Researcher: The target is the adenylate kinase homolog MTH_1663 from Methanothermobacter thermautotrophicus: MKGVPRTVAVVGVPGTGKTTVCRILSGMVRHTYINYGELMLRVAGEWNLAETLEDLFKLPMDQQHLIWLEAAHRIRRLDYVLMDLHGLDRSPLGYLISLPVDIISPDIIVILESDPQSILWRRMADSKMRVRESLESLREHMEMLRTSMFVCSAVLGSVVSIVENHDPEEAALDILGIIEAAWAGDTTP

The starting nanobody, numbered sequentially along its chain, is: DVQLVESGGGLVQPGGSLRLSCAASGFTFSRYSMGWFRQAPGKEREFIGAIGPNGDSTFYAVSEKGRFTISRDNSKNTLYLQMNSLRPEDTAVYYCAAIRDSDGDGDLKEYWGQGTLVTVSS

Predicted structure:
Amino acid sequence: MKGVPRTVAVVGVPGTGKTTVCRILSGMVRHTYINYGELMLRVAGEWNLAETLEDLFKLPMDQQHLIWLEAAHRIRRLDYVLMDLHGLDRSPLGYLISLPVDIISPDIIVILESDPQSILWRRMADSKMRVRESLESLREHMEMLRTSMFVCSAVLGSVVSIVENHDPEEAALDILGIIEAAWAGDTTP
Amino acid sequence: DVQLVESGGGLVQPGGSLRLSCAASGFTFSRYSMGWFRQAPGKEREFIGAIGPNGDSTFYAVSEKGRFTISRDNSKNTLYLQMNSLRPEDTAVYYCAAIRDSDGDGDLKEYWGQGTLVTVSS
Repeated sequence: MKGVPRTVAVVGVPGTGKTTVCRILSGMVRHTYINYGELMLRVAGEWNLAETLEDLFKLPMDQQHLIWLEAAHRIRRLDYVLMDLHGLDRSPLGYLISLPVDIISPDIIVILESDPQSILWRRMADSKMRVRESLESLREHMEMLRTSMFVCSAVLGSVVSIVENHDPEEAALDILGIIEAAWAGDTTP
Repeated sequence: DVQLVESGGGLVQPGGSLRLSCAASGFTFSRYSMGWFRQAPGKEREFIGAIGPNGDSTFYAVSEKGRFTISRDNSKNTLYLQMNSLRPEDTAVYYCAAIRDSDGDGDLKEYWGQGTLVTVSS
């Protein structure tokens, strides 16, 4: 049924290169590219609650949740969507699934991964880096993300694929190949 | 031409100390975060640690256990790695690297040195 249109979620921890890969991929597909965090910031600005992501994440949690839900409803109204989000966030209290499974039903969930040490290194590109995650903590986060997306796929019926980002153009082509294989399987009479 | 040139490698006895340098040219050194990596024979490249552009922020891999210190001198365009209490398992080729998020849009600029060999042996 879902050959065309397709909702594709690309998830990964910060530093995997998701934004770069998704921007490349967006030039190859008909899908509307949505960065979830940027959409949340737009909502927060429209509601006069925050003008920066830093301020957005300082809001009371119930307000953050309402902004998050509104972003999901806007995405649901689109036909072809390539969305870029974490999928699983870490908080002082534990892990939180950030894929809005009760509103959005991705056909494909792509877990974008990189070597954990490369991720830590890429995080150094942000000169304002204040918080340090250990290699062990990062590996745990990546393992929990895989587990969490498998659980989401069991509820949603989504296809889950893992794509390694050694080179952003190759990773984008790998994701394109996954999208096209799902589409080709659906279009044959 | 961008260049990162490591120096200061060599043979050192267990328990010894060594200071590596990485001389940078061809880019604005003070705008880049700098890092040290190593690769032992038959192993994957391992991140040691990194230091922010102005030197006020440092990050170390847990495996270093406080034996290594990263510093930089922006007036000399030089990155340093001080290694103390060296062990045979520290034997590796050591690389410096530079990274910056150009324009803040995730378009990374990344440069690598050629490496310098450190051998820790009796």

Modeller: All structures and outcomes here are computed predictions rather than measurements, and real binding may differ.

Researcher: The first candidate swaps G to I at position 35 in CDR1, F to Y at 59 in CDR2, and I to Q at 99 in CDR3. What happens?

Modeller: Predicted affinity falls sharply, so the starting design remains the baseline. In it, binder G35 grazes target W121, F59 rests against target L120, R132 and E133, and I99 covers target W121, M124 and A125. The candidate has no reliable pose. Crowding or added polarity could be responsible, but no swap is isolated.

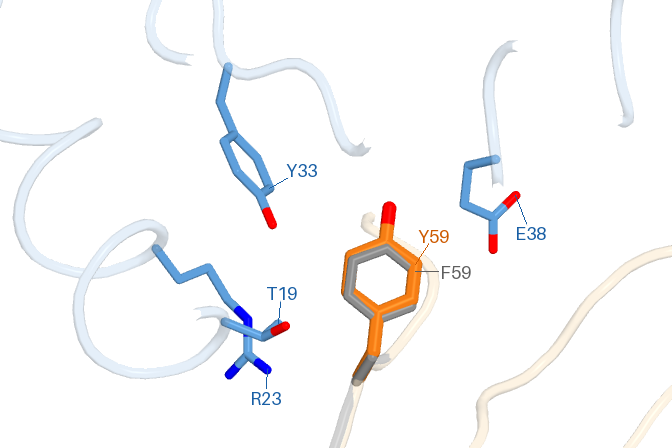
F to Y at 59 near target T19, R23, Y33 and E38, with the old binder overlaid on the new pose, old side chain gray, new orange and target residues blue. Throughout, dashed lines are the polar contacts of just the one model drawn; the text counts only contacts that most of the models share.

Researcher: What about R to L at position 100, in CDR3?

Modeller: That is predicted to impair binding and is dropped. The arginine only brushes target A125, and the leucine version cannot be placed confidently. So faint a contact doesn't explain the loss.

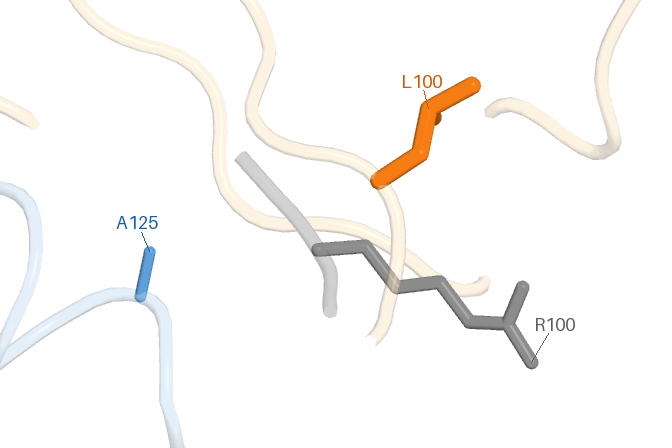
R to L at 100, beside target A125.

Researcher: And G to R at position 52, in CDR2?

Modeller: Predicted affinity is about the same, so the baseline stays. Glycine hardly reaches target M124, whereas arginine hydrogen-bonds to the backbone of M124 and A125 and lies against both and S127. The pose shifts, however, and binder S33 loses its hydrogen bond to M124, which may offset the gain.

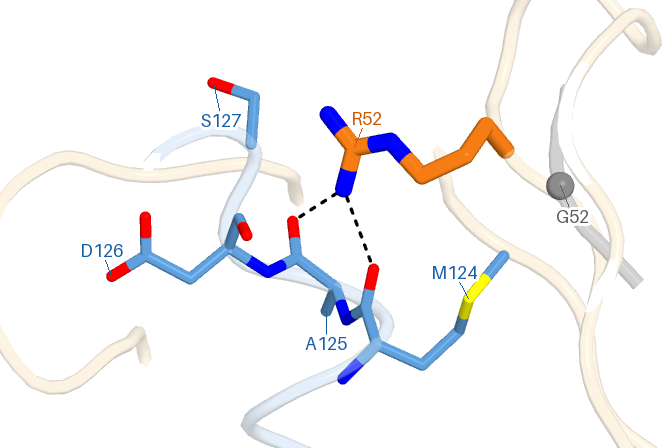
G to R at 52, with target M124 through S127.

Researcher: How does A to W at position 98, in CDR3, fare?

Modeller: It is expected to be a weaker binder and isn't kept. Alanine sits just within reach of target W121, and no dependable pose emerges with tryptophan. The large ring may not fit there.

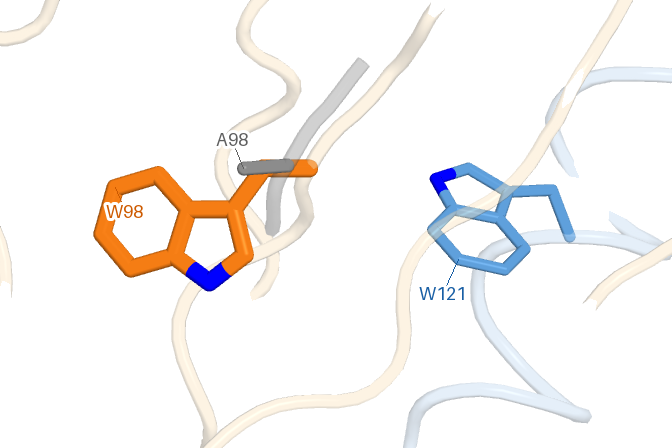
A to W at 98, beside target W121.

Researcher: Suppose CDR3 takes D to N at position 101, D to R at 105 and E to L at 110.

Modeller: That candidate is far inferior by the score and is discarded. In the baseline, D101 leans on target A125, D105 skims target T19, and E110 hydrogen-bonds to target W121. The new pose is uncertain. Leucine's side chain cannot make that hydrogen bond, which is one possible cause.

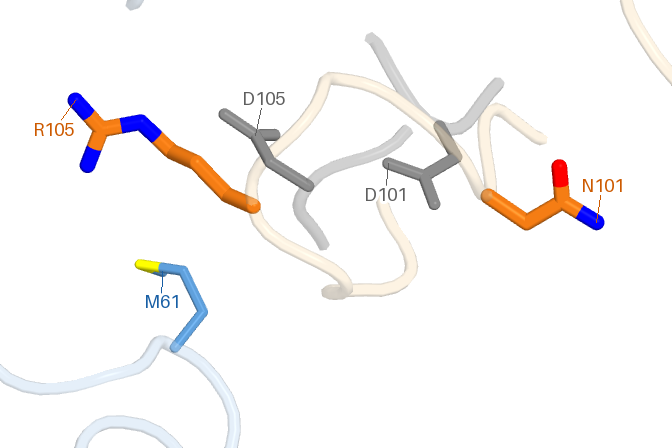
D to N at 101 and D to R at 105 near target M61, with the old binder overlaid on the new pose.

Researcher: What about G to R at position 52, I to G at 99 and D to R at 105?

Modeller: Together they are predicted to improve binding, and this becomes the baseline. Binder R52 lies against target M124 and hydrogen-bonds to the backbone of M129. Binder R105 forms a salt bridge with target E38, and its backbone bonds to target T19, while binder D107 gains a hydrogen bond to target T20. G99 gives up the isoleucine's packing. R52 alone made little difference, so the credit belongs to the combination.

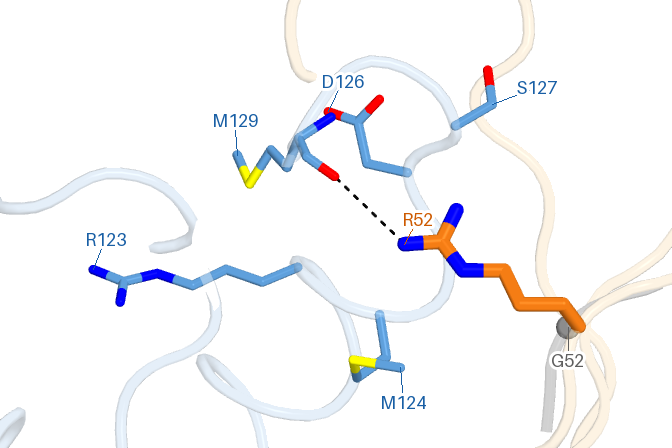
G to R at 52, among target R123, M124, D126, S127 and M129.

Researcher: What does G to Y at position 104, in CDR3, do?

Modeller: It leaves predicted binding about level and isn't adopted. Glycine grazes target K128, while tyrosine settles against target T19 and R23. The added contact brings no evident benefit.

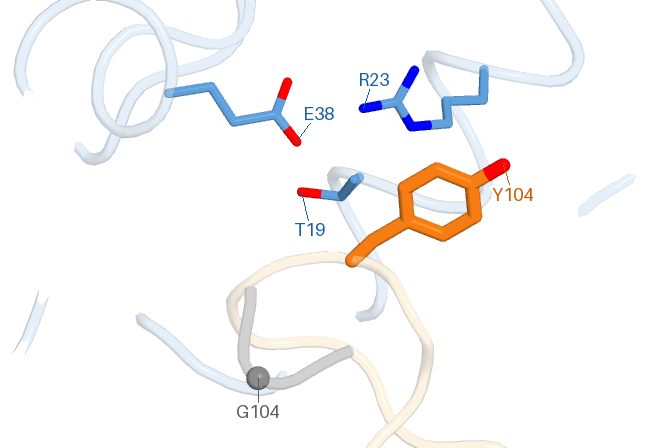
G to Y at 104 near target T19, R23 and E38, with the old binder overlaid on the new pose.

Researcher: And D to N at position 101 by itself?

Modeller: Predicted affinity rises, and the swap joins the baseline. The aspartate sits close to target D126, putting like charges together. Asparagine keeps that packing and adds a backbone-to-backbone hydrogen bond with target A125. Removing the repulsion while preserving shape probably helps, even though binder D107 loses its bond to target T20.

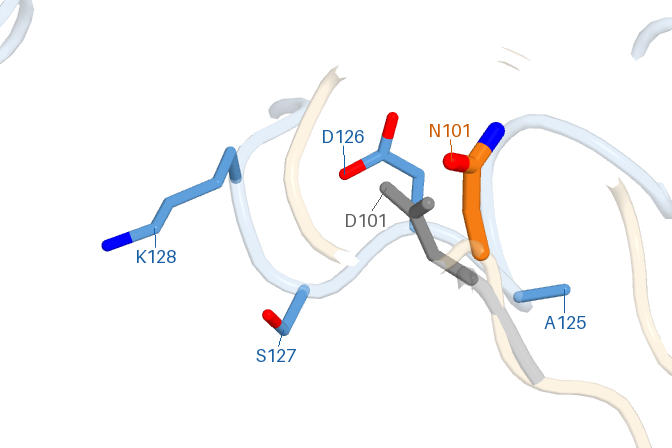
D to N at 101, with target A125 through K128.

Researcher: What if position 99 goes back from G to I?

Modeller: The score hardly moves, so glycine stays. Isoleucine again covers target W121, M124 and A125, but binder F59 loses its packing with target M124 and V131, and N101 with target D126. These changes may cancel out.

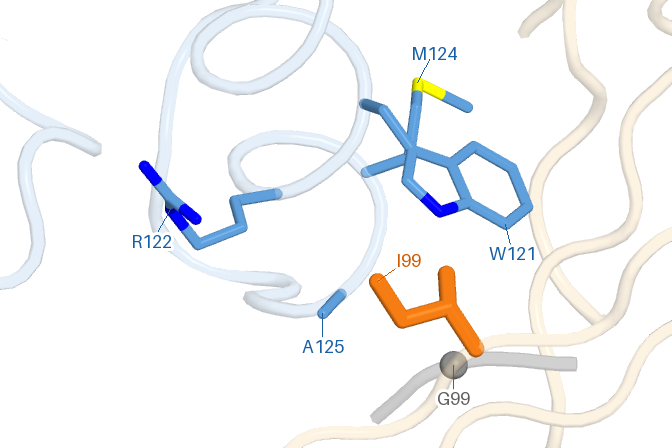
G to I at 99, with target W121, R122, M124 and A125.

Researcher: How about R to Q at position 105?

Modeller: Expected binding is essentially unchanged, and arginine remains. In this baseline it only skims target T19 and R23, so its earlier salt bridge seems not to be a fixture. Glutamine hydrogen-bonds to R23 and rests against it, while binder R52 loses a bond to the backbone of target R123.

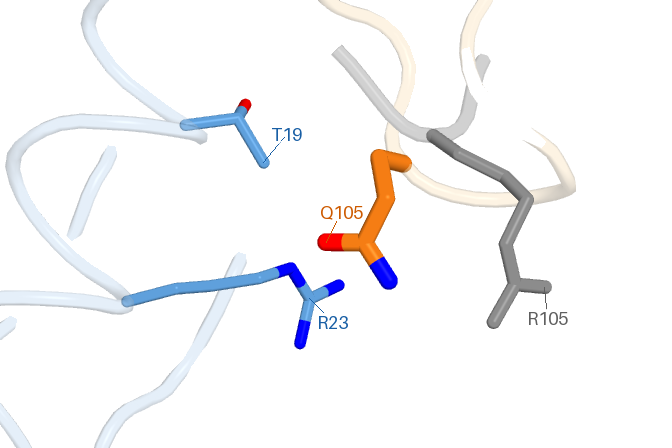
R to Q at 105, beside target T19 and R23.

Researcher: Take S to A at position 57 in CDR2, with G to I at 99 and R to E at 100.

Modeller: These are predicted to diminish binding greatly, and none is kept. Positions 57 and 100 lose their light contacts with target M124 and A125, respectively, while I99 meets target W121 and A125. Binder S33 and R52 lose bonds to the target backbone. Since I99 alone was neutral, suspicion falls on the other swaps or the combination.

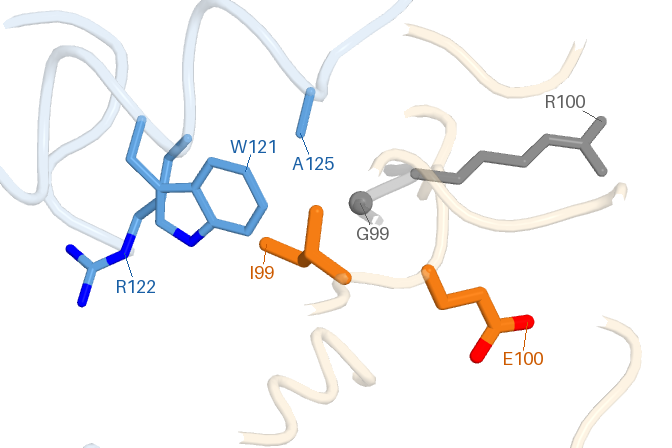
G to I at 99 and R to E at 100, with target W121, R122 and A125.

Researcher: And G to P at position 99?

Modeller: Predicted affinity falls steeply, so the baseline holds. Proline presses on target W121, which glycine only grazes, but the pose moves. Binder S33 and R52 lose their bonds to the backbone of target M124, and R52 ends up near the like-charged target R132. With glycine and isoleucine both tolerated, proline's backbone constraint is the likely problem.

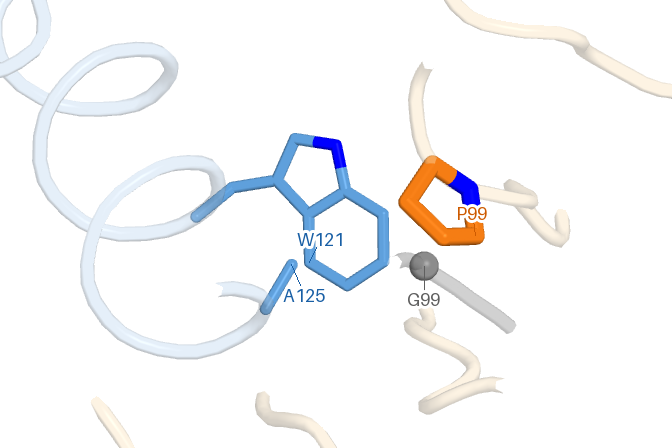
G to P at 99, beside target W121 and A125.

Researcher: What comes of G to W at position 35, F to Y at 59 and, in CDR3, L to I at 108?

Modeller: It is expected to be a much weaker binder and is set aside. Baseline G35 and L108 lightly touch target W121, and F59 nestles against target L120, M124, V131 and E133. No trustworthy pose remains. As in the first candidate, bulk at 35 comes with tyrosine at 59, so their effects can't be separated.

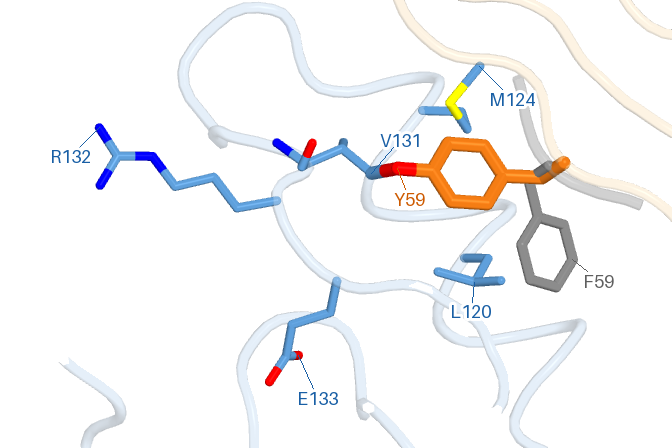
F to Y at 59 near target L120, M124 and V131, with the old binder overlaid on the new pose.

Researcher: What about E to D at position 110?

Modeller: By the score it is far inferior, and glutamate stays. Binder E110 hydrogen-bonds to target W121, whereas the aspartate version has no settled placement. The charge is the same, so the shorter side chain may simply fail to reach the tryptophan's ring NH.

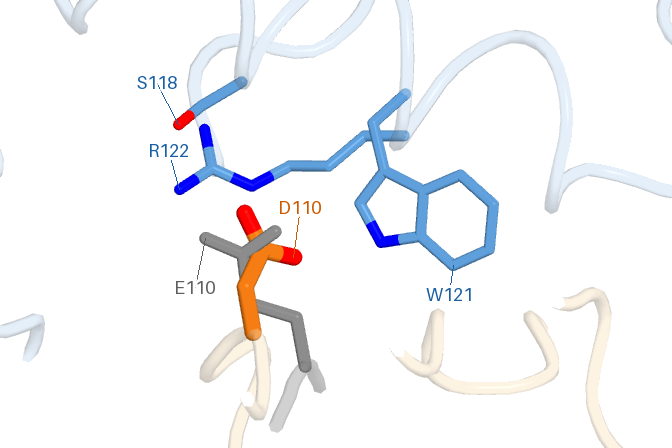
E to D at 110 near target S118, W121 and R122, with the old binder overlaid on the new pose.

Researcher: How does S to I at position 57 do?

Modeller: It is predicted to impair binding severely and is dropped. Serine makes only glancing contact with target M124, and the new pose is unreliable, so contacts don't explain this. The loop may need a small polar residue here.

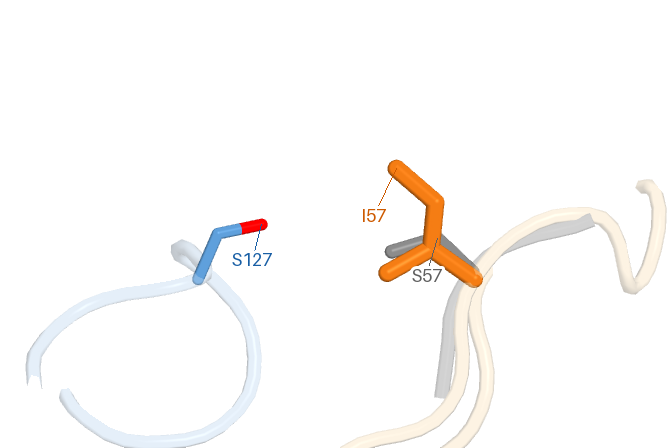
S to I at 57 near target S127, with the old binder overlaid on the new pose.

Researcher: And R to Y at position 105?

Modeller: Predicted affinity falls a long way, so arginine is retained. Its contacts with target T19 and R23 are slight, yet tyrosine leaves no convincing pose. Aspartate, arginine and glutamine all permit one, suggesting that an aromatic ring fits poorly.

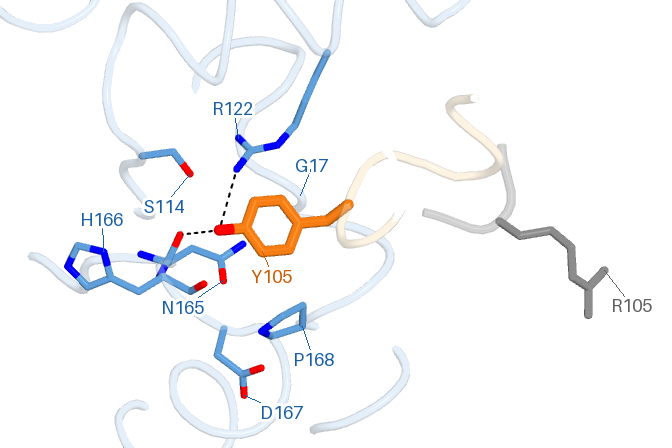
R to Y at 105 near target G17, R122 and H166, with the old binder overlaid on the new pose.

Researcher: What does D to E at position 107, in CDR3, do?

Modeller: It is predicted to boost binding and enters the baseline. Either residue merely brushes target T20, but binder N101 gains a hydrogen bond to target D126. The benefit may be indirect, through the way the loop sits.

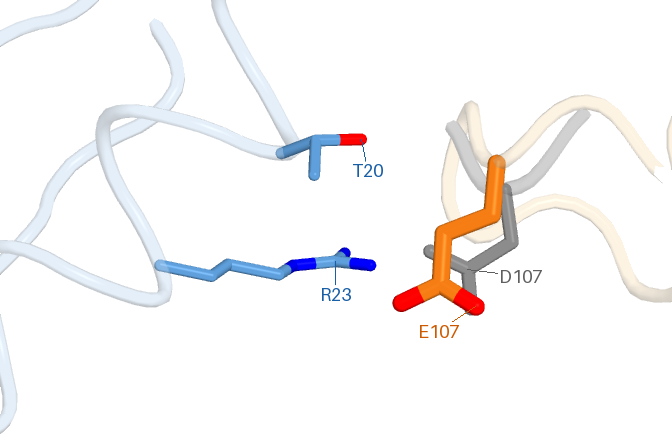
D to E at 107, beside target T20 and R23.

Researcher: What about F to K at position 59?

Modeller: A far weaker binder is expected, so phenylalanine stays. Its ring lies on a hydrophobic patch formed by target L120, M124 and V131. Lysine yields no reliable pose, plausibly because a flexible, charged chain suits that patch poorly.

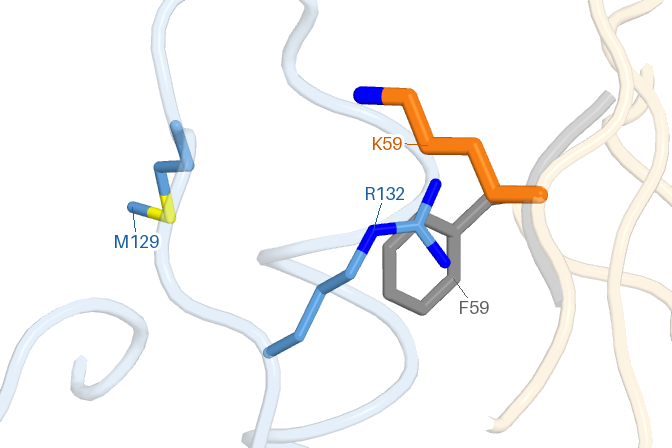
F to K at 59 near target M129 and R132, with the old binder overlaid on the new pose.

Researcher: And G to W at position 99, N to Y at 101 and R to Q at 105?

Modeller: That set is predicted to diminish binding markedly and isn't kept. In the baseline, G99 grazes target W121 and A125, N101 bonds to target A125 and D126, and R105's backbone bonds to target R23 despite their like charges. The candidate can't be placed with confidence. Q105 was tolerated earlier, so the bulky aromatics are likelier causes, though neither is isolated.

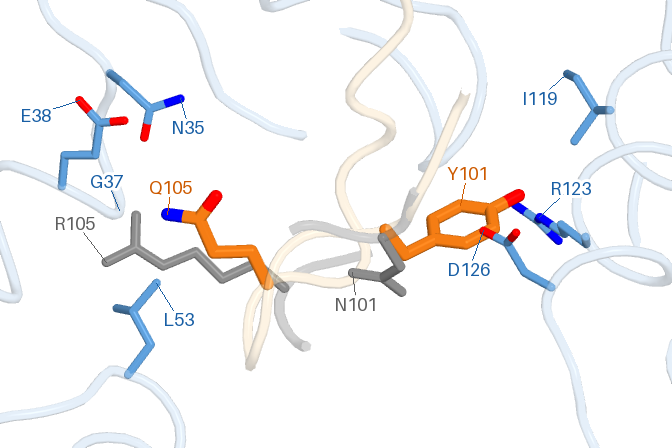
N to Y at 101 and R to Q at 105 near target E38, R123 and D126, with the old binder overlaid on the new pose.

Researcher: Which design is best overall?

Modeller: The one carrying R52, G99, N101, R105 and E107. It is far superior to the start by the score, with a moderately confident interface: DVQLVESGGGLVQPGGSLRLSCAASGFTFSRYSMGWFRQAPGKEREFIGAIRPNGDSTFYAVSEKGRFTISRDNSKNTLYLQMNSLRPEDTAVYYCAAGRNSDGRGELKEYWGQGTLVTVSS

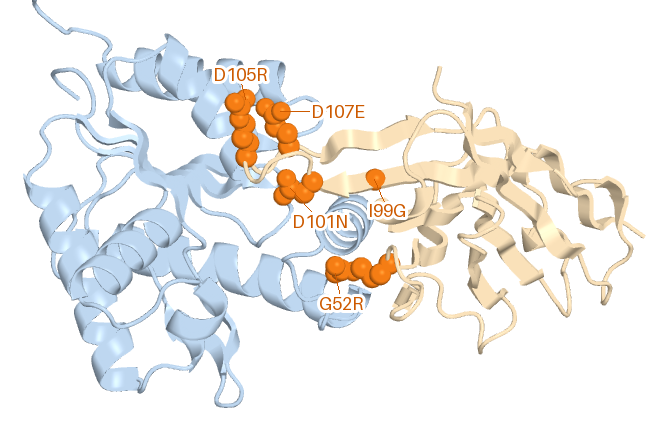
The final complex, with the target pale blue, the binder pale orange and side chains that differ from the start as orange spheres.

Researcher: What does this target want from a binder?

Modeller: The predictions favor hydrophobic cover for the target helix bearing L120, W121 and M124. Binder F37, F47, A50 and A97 surround W121, E110 supplies an acceptor long enough to bond to it, and F59 covers the neighboring hydrophobic patch.

They also favor hydrogen bonds where that helix runs into a loop. Binder S33 and R52 engage the target backbone, and neutral N101 suits target D126 better than an acid does. Glutamate is preferred at binder position 107, while 99 accepts glycine or isoleucine and 105 accepts arginine or glutamine.

They argue against isoleucine at 57, lysine at 59, tryptophan at 98, proline at 99, leucine at 100, tyrosine at 105 and a shorter acid at 110. Bulk at 35 is also suspect, though only from combined swaps.